Biochemist: What surface does this nanobody cover on its target, a WYL domain-containing protein from Alphaproteobacteria?

Structural biologist: Mostly strands bearing hydrophobic side chains, together with neighbouring loops and an arginine-rich patch that runs into a helix. All the structures and outcomes here are computed predictions, not measurements.

Biochemist: Numbering runs sequentially along each chain, with no antibody scheme.

The target sequence is: MGAMEPALLPAFETAFLQQLHLRFQYCDAKGGVTSRIVEPQAMLILPPLWYLVAWDPARKDFRHFRMDRIKKPDYIQNTTFRRRHVPFEDNVRPVRDLPR

The starting nanobody is: QVQLVESGGGLVQPGGRLRLSCAASGFTSDDITMQWYRQSPGTERELVAAIDMDEGGADYGDSVKGRFTISRDNAKTTVYLEMNSLKPEDTATYYCSAIHNFKLYWGRGTQVTVSS

Predicted structure:
């Protein structure tokens, strides 16, 4: 597990609140790097792991991404999306309700 | 309906080994992260290991890195935790957890006790 890039939370916040696409490089556990453009929707926090929950337009589905594997996050000023209903808010156990 | 069933816990001597299994059912895709957490009485829950079922990326808590290995069997939707060089401080209830479709699931836990 690595440290989250300091720019990630501000970029996520801006893209989420302004409904902009978030762009980043995603580093898998084997050192592979891919470019991703997603519609940020929420965060899922299960300490010490933090996940970005986003709509992936290429897959036409929601994905969760490890926030410590995100590099070079940035938002795209010229694109917007409509908010999507993320079902986790209705059916996901919050981190504070996890077994102690 | 989703279920997570842990097995393989038990009593073992220091330096010993155990293999935990977590069988998951009710998932509709491989877009799942599965993980092991552990908790001892009077402590907060601690991450042991996590694995992405679709990409296979694994991570470990610092206290177990190099001693424990998480692996997957996608045909059975099962993850394994190979625990080597066990120490008394590894004594805990081990919980399987999964993230799928933005839902977080927990198993009932399996006890691991490392004692002479």
């Amino acid at each position: 597990m690595g440290a989250m890039e300091p720019a990630l939370l501000p970029a996520f916040e801006t893209a989420f609140l302004q409904q902009l696409h978030l762009r980043f490089q995603y580093c898998d556990a084997k050192g592979g790097v891919t470019s991703r453009i997603v519609e940020p929707q929420a965060m899922l926090i299960l300490p010490p792991l933090w996940y970005l929950v986003a709509w992936d337009p290429a897959r036409k589905d929601f994905r969760h991404f490890r926030m410590d594997r995100i590099k070079k996050p940035d938002y795209i000023q010229n694109t917007t999306f409509r908010r999507r209903h993320v079902p986790f808010e209705d059916n996901v156990r919050p981190v504070r309700d996890l077994p102690r | 309906q989703v279920q997570l069933v842990e097995s393989g816990g038990g009593l073992v001597q220091p330096g010993g080994r155990l293999r935990l299994s977590c069988a998951a059912s009710g998932f509709t895709s491989d877009d799942i992260t599965m993980q092991w957490y552990r908790q001892s009485p009077g402590t907060e829950r601690e991450l042991v290991a996590a694995i992405d079922m679709d990409e296979g990326g694994a991570d470990y808590g610092d206290s177990v890195k190099g001693r424990f290995t998480i692996s997957r069997d996608n045909a059975k939707t099962t993850v394994y935790l190979e625990m080597n060089s066990l120490k008394p401080e590894d004594t805990a209830t081990y919980y399987c957890s999964a993230i799928h479709n933005f839902k977080l699931y927990w198993g009932r836990g399996t006890q691991v006790t490392v004692s002479s």

Take p.Asp54Trp, in CDR2. The binder's Asp54 forms a salt bridge with target Arg63. What happens?

Structural biologist: Predicted binding stays about level, so the starting design remains the running best. The tryptophan lies against target Arg59 and Arg63, and binder Lys103 picks up target Glu89. Packing an indole against arginines may make up for the lost charge pair.

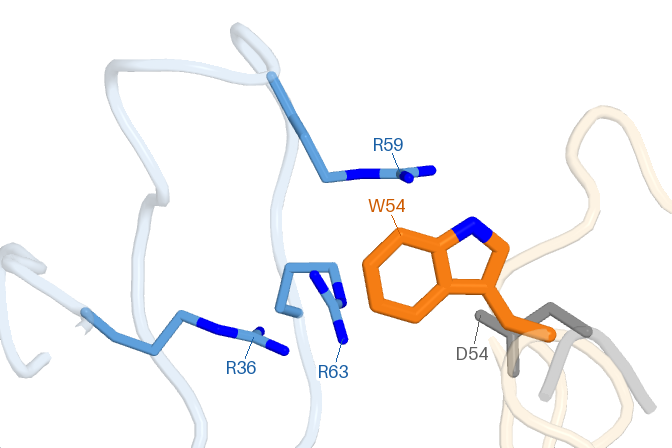
The site of p.Asp54Trp beside target Arg36, Arg59 and Arg63, with the old side chain gray, the new one orange and target residues blue. In every panel, a dashed line is a polar contact in that particular model; the text follows the consensus of the predictions, so the two can differ.

Biochemist: What about p.Asp59Asn? This CDR2 aspartate pairs with target Arg66 and Arg69, and also touches target Met1 and hydrogen-bonds to its backbone.

Structural biologist: It is predicted to diminish binding sharply, and it is dropped. No reliable complex emerges, so new contacts can't be described. Asparagine keeps the shape but loses the charge, which suggests that this arginine patch needs the carboxylate.

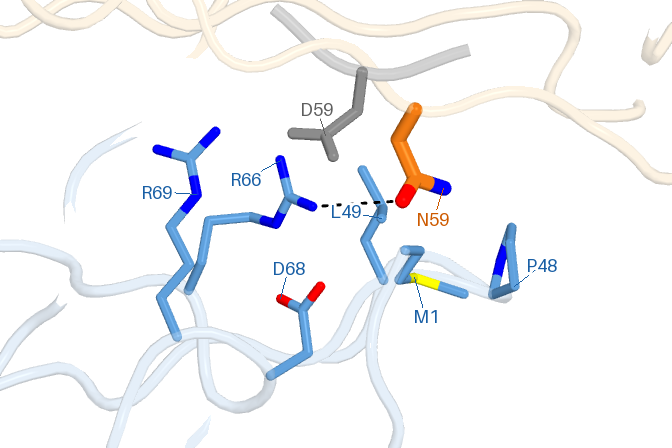
The p.Asp59Asn site with target Met1, Arg66, Asp68 and Arg69.

Biochemist: In CDR3, binder Leu104 rests against target Leu46. How does p.Leu104Gln fare?

Structural biologist: It underperforms in silico, so leucine stays. The binder's placement becomes uncertain. A longer side chain ending in an amide might fit poorly beside the target's leucine, but that is conjecture.

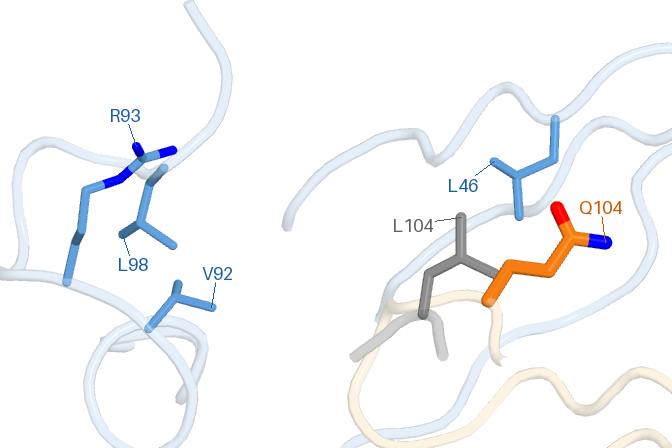
Target Leu46, Val92 and Arg93 around p.Leu104Gln.

Biochemist: And p.Leu104Tyr, at that same contact with target Leu46?

Structural biologist: That is expected to hurt as well, and is set aside. Again the docking is too uncertain to read. The ring could be too bulky for the space.

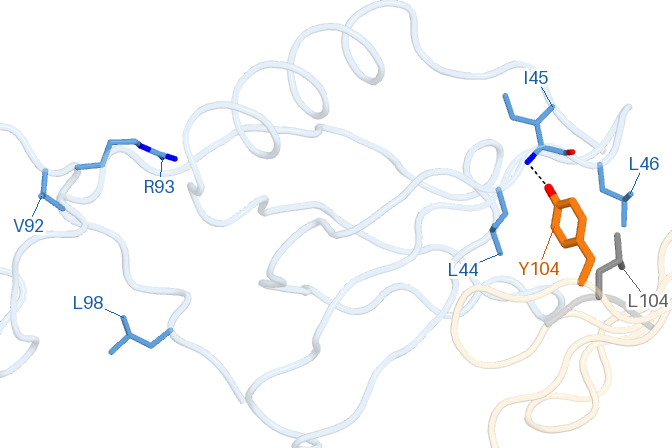
A view of p.Leu104Tyr with target Leu44, Ile45, Leu46 and Val92.

Biochemist: How about p.Leu104Ser, again replacing the leucine that meets target Leu46?

Structural biologist: It makes little predicted difference, and the running best keeps leucine. Serine still touches target Leu46. Since a small polar residue is tolerated, the trouble with glutamine and tyrosine may be their reach more than their polarity.

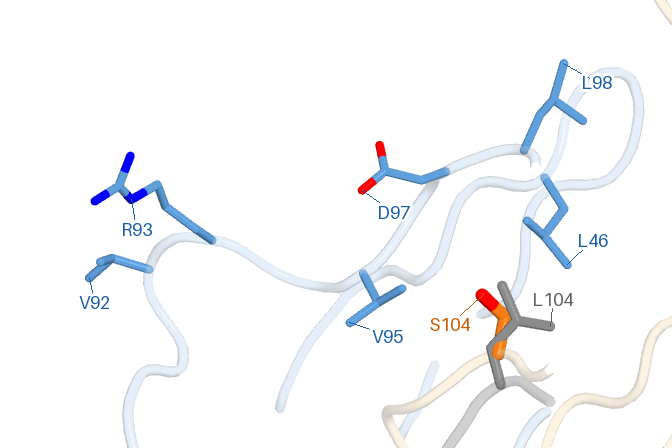
The p.Leu104Ser site near target Leu46, Val92 and Arg93.

Biochemist: Back in CDR2, binder Glu55 makes a salt bridge with target Arg36. What does p.Glu55Asn do?

Structural biologist: It is predicted to boost binding greatly, and this variant becomes the running best. Asn55 makes a backbone hydrogen bond with target Lys30 instead. Binder Gln35 gains contact with target Leu46, while binder Asp54 loses its bridge to target Arg63. Perhaps a shorter side chain lets the loop settle better. A modelled salt bridge is not necessarily worth keeping.

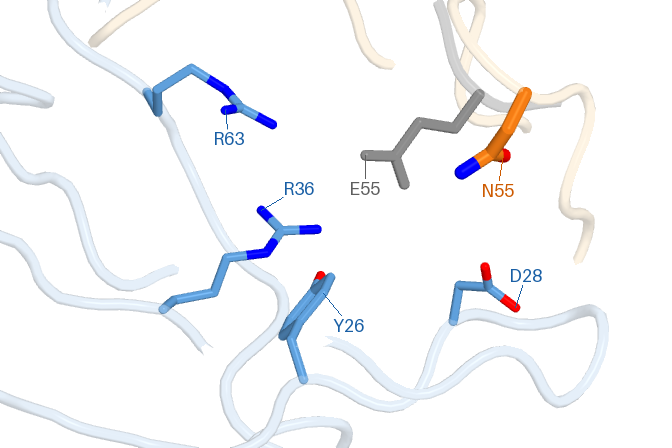
Target Tyr26, Asp28, Arg36 and Arg63 around p.Glu55Asn.

Biochemist: Binder Asp30, in CDR1, has no consistent contact with the target. What comes of p.Asp30Arg?

Structural biologist: The mutation is expected to hurt, and is not kept. Arginine finds no lasting partner either. Binder Thr33 loses its hydrogen bond to target His64 and touches target Tyr51, while binder Asp31 comes near the like-charged target Asp61. The effect looks indirect, possibly a shift in CDR1.

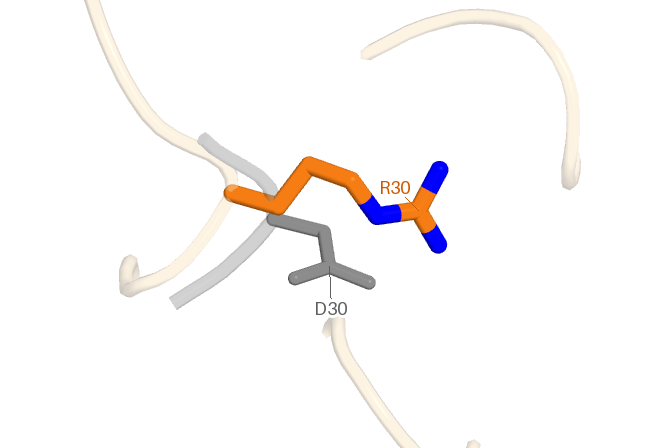
The p.Asp30Arg site, with no target residue close enough to be drawn.

Biochemist: Binder Phe102, in CDR3, nestles against target Val53, Phe62, Val86 and Pro87. What about p.Phe102Met?

Structural biologist: Methionine underperforms in silico, so phenylalanine stays. It loses target Val86 while retaining the others. A flexible chain probably fills this hydrophobic patch less well than a broad, rigid ring.

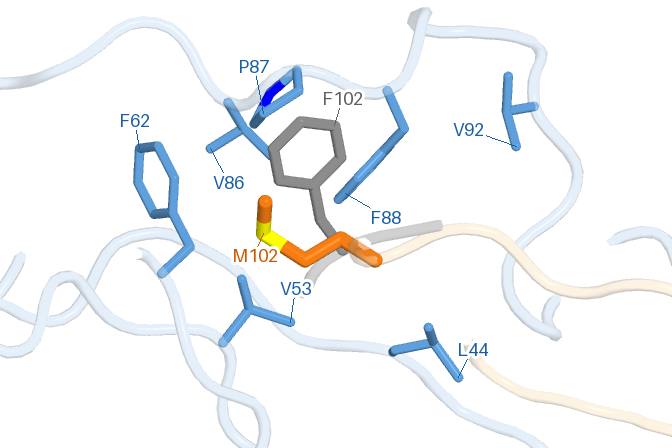
A view of p.Phe102Met with target Val53, Phe62, Val86 and Pro87.

Biochemist: Binder Gly57, in CDR2, only grazes target Ala29 and Lys30. How does p.Gly57Glu compare with the running best?

Structural biologist: It is predicted to diminish binding, and glycine is retained. The glutamate bridges to target Arg69 and hydrogen-bonds to the backbone of target Ala29, but it also presses against the negative target Asp28. Binder Asp52 loses its own bridge to that arginine, and binder Asn55 loses its bond to target Lys30. The new acid seems to displace an existing partner while adding repulsion.

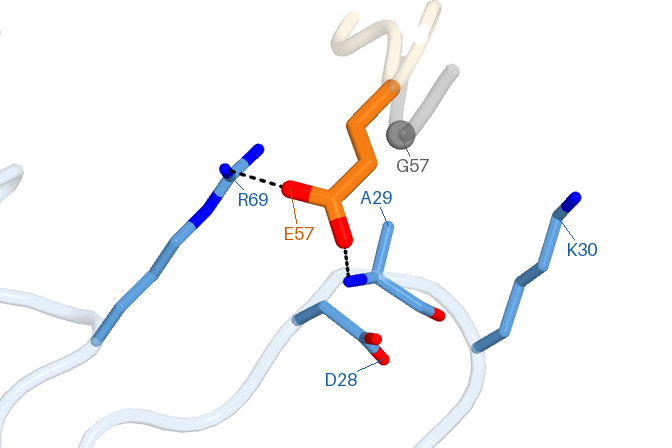
The p.Gly57Glu site with target Asp28, Ala29, Lys30 and Arg69.

Biochemist: In CDR3, binder Asn101 leans on target Phe62. What is the result of p.Asn101Asp?

Structural biologist: The prediction hardly moves, so it is not adopted. Aspartate keeps that contact and adds a backbone hydrogen bond with target His64, but sits near the like-charged target Asp61. Those effects may cancel.

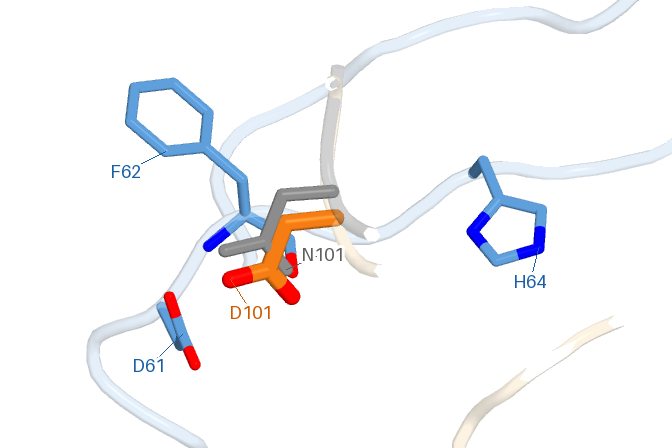
Target Asp61, Phe62 and His64 beside p.Asn101Asp.

Biochemist: Binder Asn55 has that backbone hydrogen bond with target Lys30. What about p.Asn55Ser?

Structural biologist: The two are about even in silico, and asparagine stays. Serine preserves the bond, although binder Gln35 slips off target Leu46. The amide appears dispensable, consistent with a short side chain being what matters.

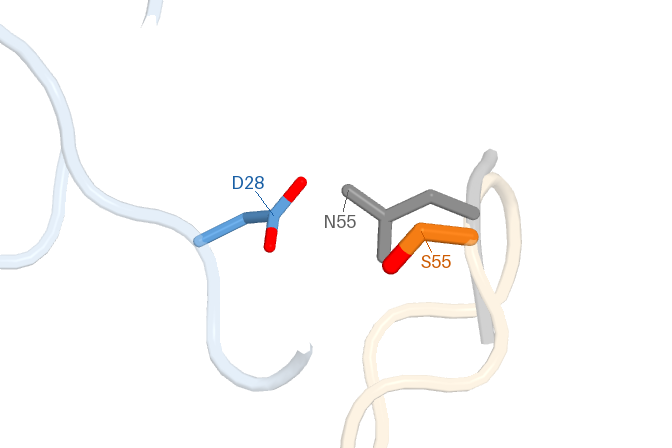
A view of p.Asn55Ser with target Asp28.

Biochemist: And p.Asn101Gly, at the asparagine that touches target Phe62?

Structural biologist: This one outperforms the running best in silico and takes its place. Glycine gives up target Phe62 and makes a backbone hydrogen bond with target His64. Aspartate made that bond too, so glycine's advantage may be gaining it without putting an acid near target Asp61. Elsewhere, binder Gln35 leaves target Leu46, and binder Arg72 approaches the like-charged target Lys30.

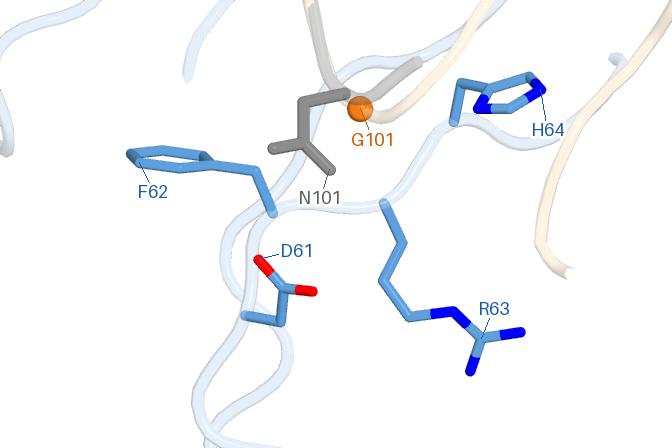
The p.Asn101Gly site with target Asp61, Phe62, Arg63 and His64.

Biochemist: Consider p.Ile32Phe + p.Gly57His + p.Gly101Ala. Binder Ile32, in CDR1, just brushes target His64, Gly57 skims target Ala29, and Gly101 has its backbone bond with target His64.

Structural biologist: Together they are expected to hurt badly, and none is carried forward. Phe32 still hardly reaches target His64. His57 contacts target Ala29 and hydrogen-bonds to target Arg69, while Ala101 keeps the backbone bond and touches target Phe62. However, binder Asp31 loses its salt bridge with target Arg63, and binder Asn55 its bond with target Lys30. The loops may be displaced, but no single mutation can be blamed.

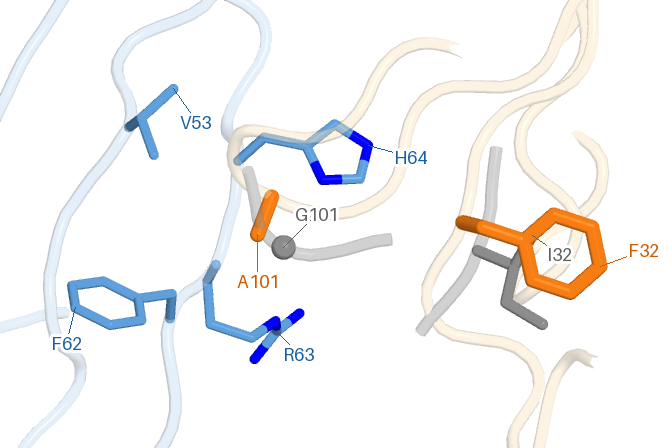
A view of p.Gly101Ala and p.Ile32Phe with target Val53, Phe62, Arg63 and His64.

Biochemist: What does p.Phe102Trp do, where the binder's ring meets target Val53, Phe62, Val86 and Pro87?

Structural biologist: Predicted binding is essentially unchanged, so phenylalanine remains. Tryptophan holds those contacts and extends to target Glu89. The patch seems to accept a larger aromatic without rewarding it.

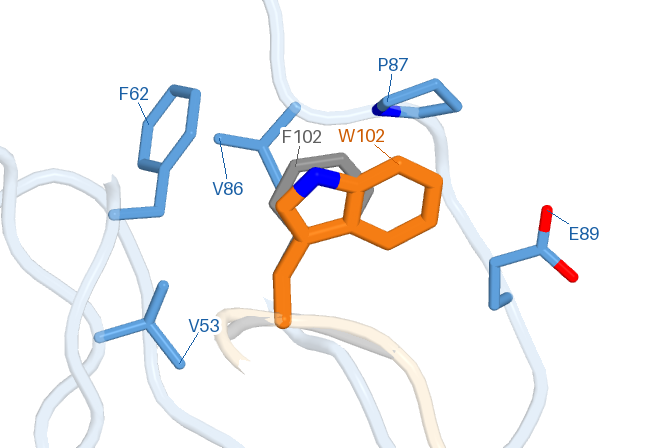
Target Val53, Phe62, Val86, Pro87 and Glu89 around p.Phe102Trp.

Biochemist: Take p.Asn55Asp + p.Gly57Phe + p.Gly101Arg. Beforehand, binder Asn55 and Gly101 have backbone bonds with target Lys30 and His64 respectively, and Gly57 skims target Ala29.

Structural biologist: The combination is predicted to boost binding and becomes the running best. Asp55 forms a salt bridge with target Arg69, and Phe57 lies against target Asp28, Ala29 and Arg69. Arg101 contacts target Phe62 and pairs with target Asp61. Binder Gln35 also gains a hydrogen bond to target Tyr51, while binder Asp59 gives up target Arg69 and nears the like-charged target Asp68. Better charge matching and added packing plausibly outweigh the lost interactions, though the credit can't be divided among the mutations.

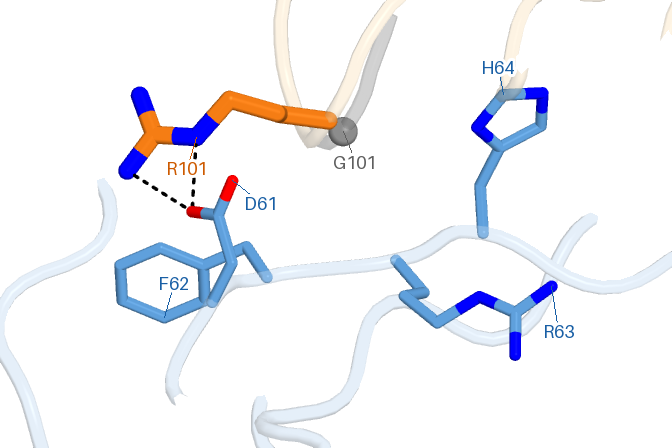
The p.Gly101Arg site with target Asp61, Phe62, Arg63 and His64.

Biochemist: What about p.Phe102Trp on this background? The phenylalanine still meets target Val53, Phe62, Val86 and Pro87.

Structural biologist: It is expected neither to help nor to hurt appreciably, and is not kept. Tryptophan covers the same residues, while binder Arg101 packs less against target Asp61. Again the extra bulk seems to add nothing.

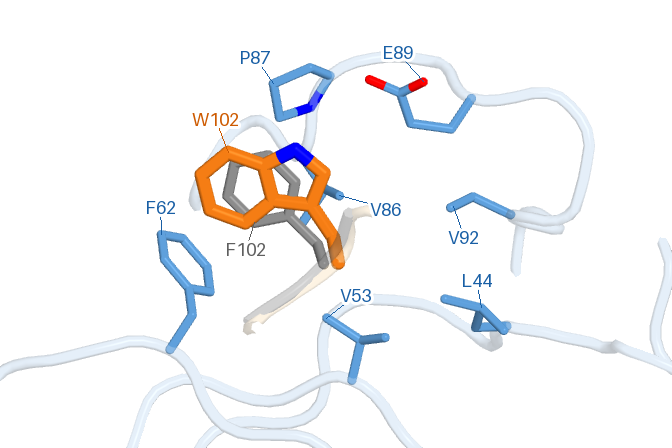
A view of p.Phe102Trp with target Val53, Phe62, Val86 and Pro87.

Biochemist: Which design comes out best overall?

Structural biologist: The one carrying p.Glu55Asp + p.Gly57Phe + p.Asn101Arg relative to the start. It far outperforms the starting nanobody in silico, and its interface is predicted with confidence.

Its sequence is: QVQLVESGGGLVQPGGRLRLSCAASGFTSDDITMQWYRQSPGTERELVAAIDMDDGFADYGDSVKGRFTISRDNAKTTVYLEMNSLKPEDTATYYCSAIHRFKLYWGRGTQVTVSS

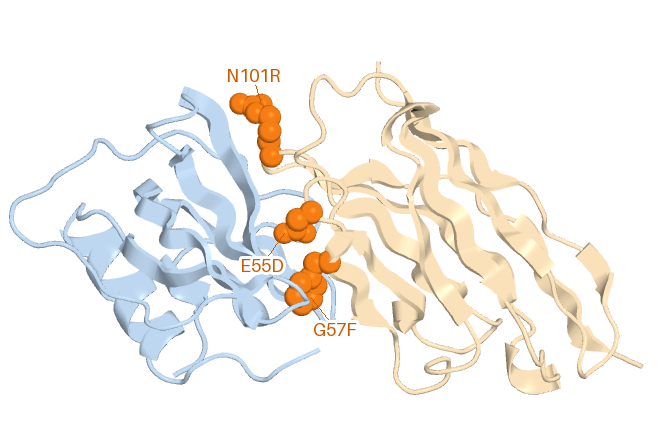
The whole final complex, with the target pale blue, the binder pale orange and the side chains that differ from the start as orange spheres.

Biochemist: So what does this target want from a binder?

Structural biologist: The predictions favor an aromatic at binder position 102, against target Val53, Phe62, Val86 and Pro87. Binder Ile99 covers target Leu44, Tyr51 and His64, and binder Tyr37, Leu104 and Trp106 surround target Leu46. Binder Leu47 meets target Met1, Pro48 and Leu49. Of these supporting positions, only 104 is varied, and it takes leucine or serine.

Around that hydrophobic centre, they favor matched charges: binder Asp59 at target Arg66, Asp52 at target Arg69, and Asp31 at target Arg63, alongside the hydrogen bond from binder Thr33 to target His64. Binder position 55 does best with a short side chain, and 101 benefits from glycine. Asp55, Phe57 and Arg101 are favored over the earlier choices as a set.

The predictions argue against neutralizing binder Asp59, and against arginine at binder position 30, glutamate at 55 or 57, methionine at 102, and glutamine or tyrosine at 104.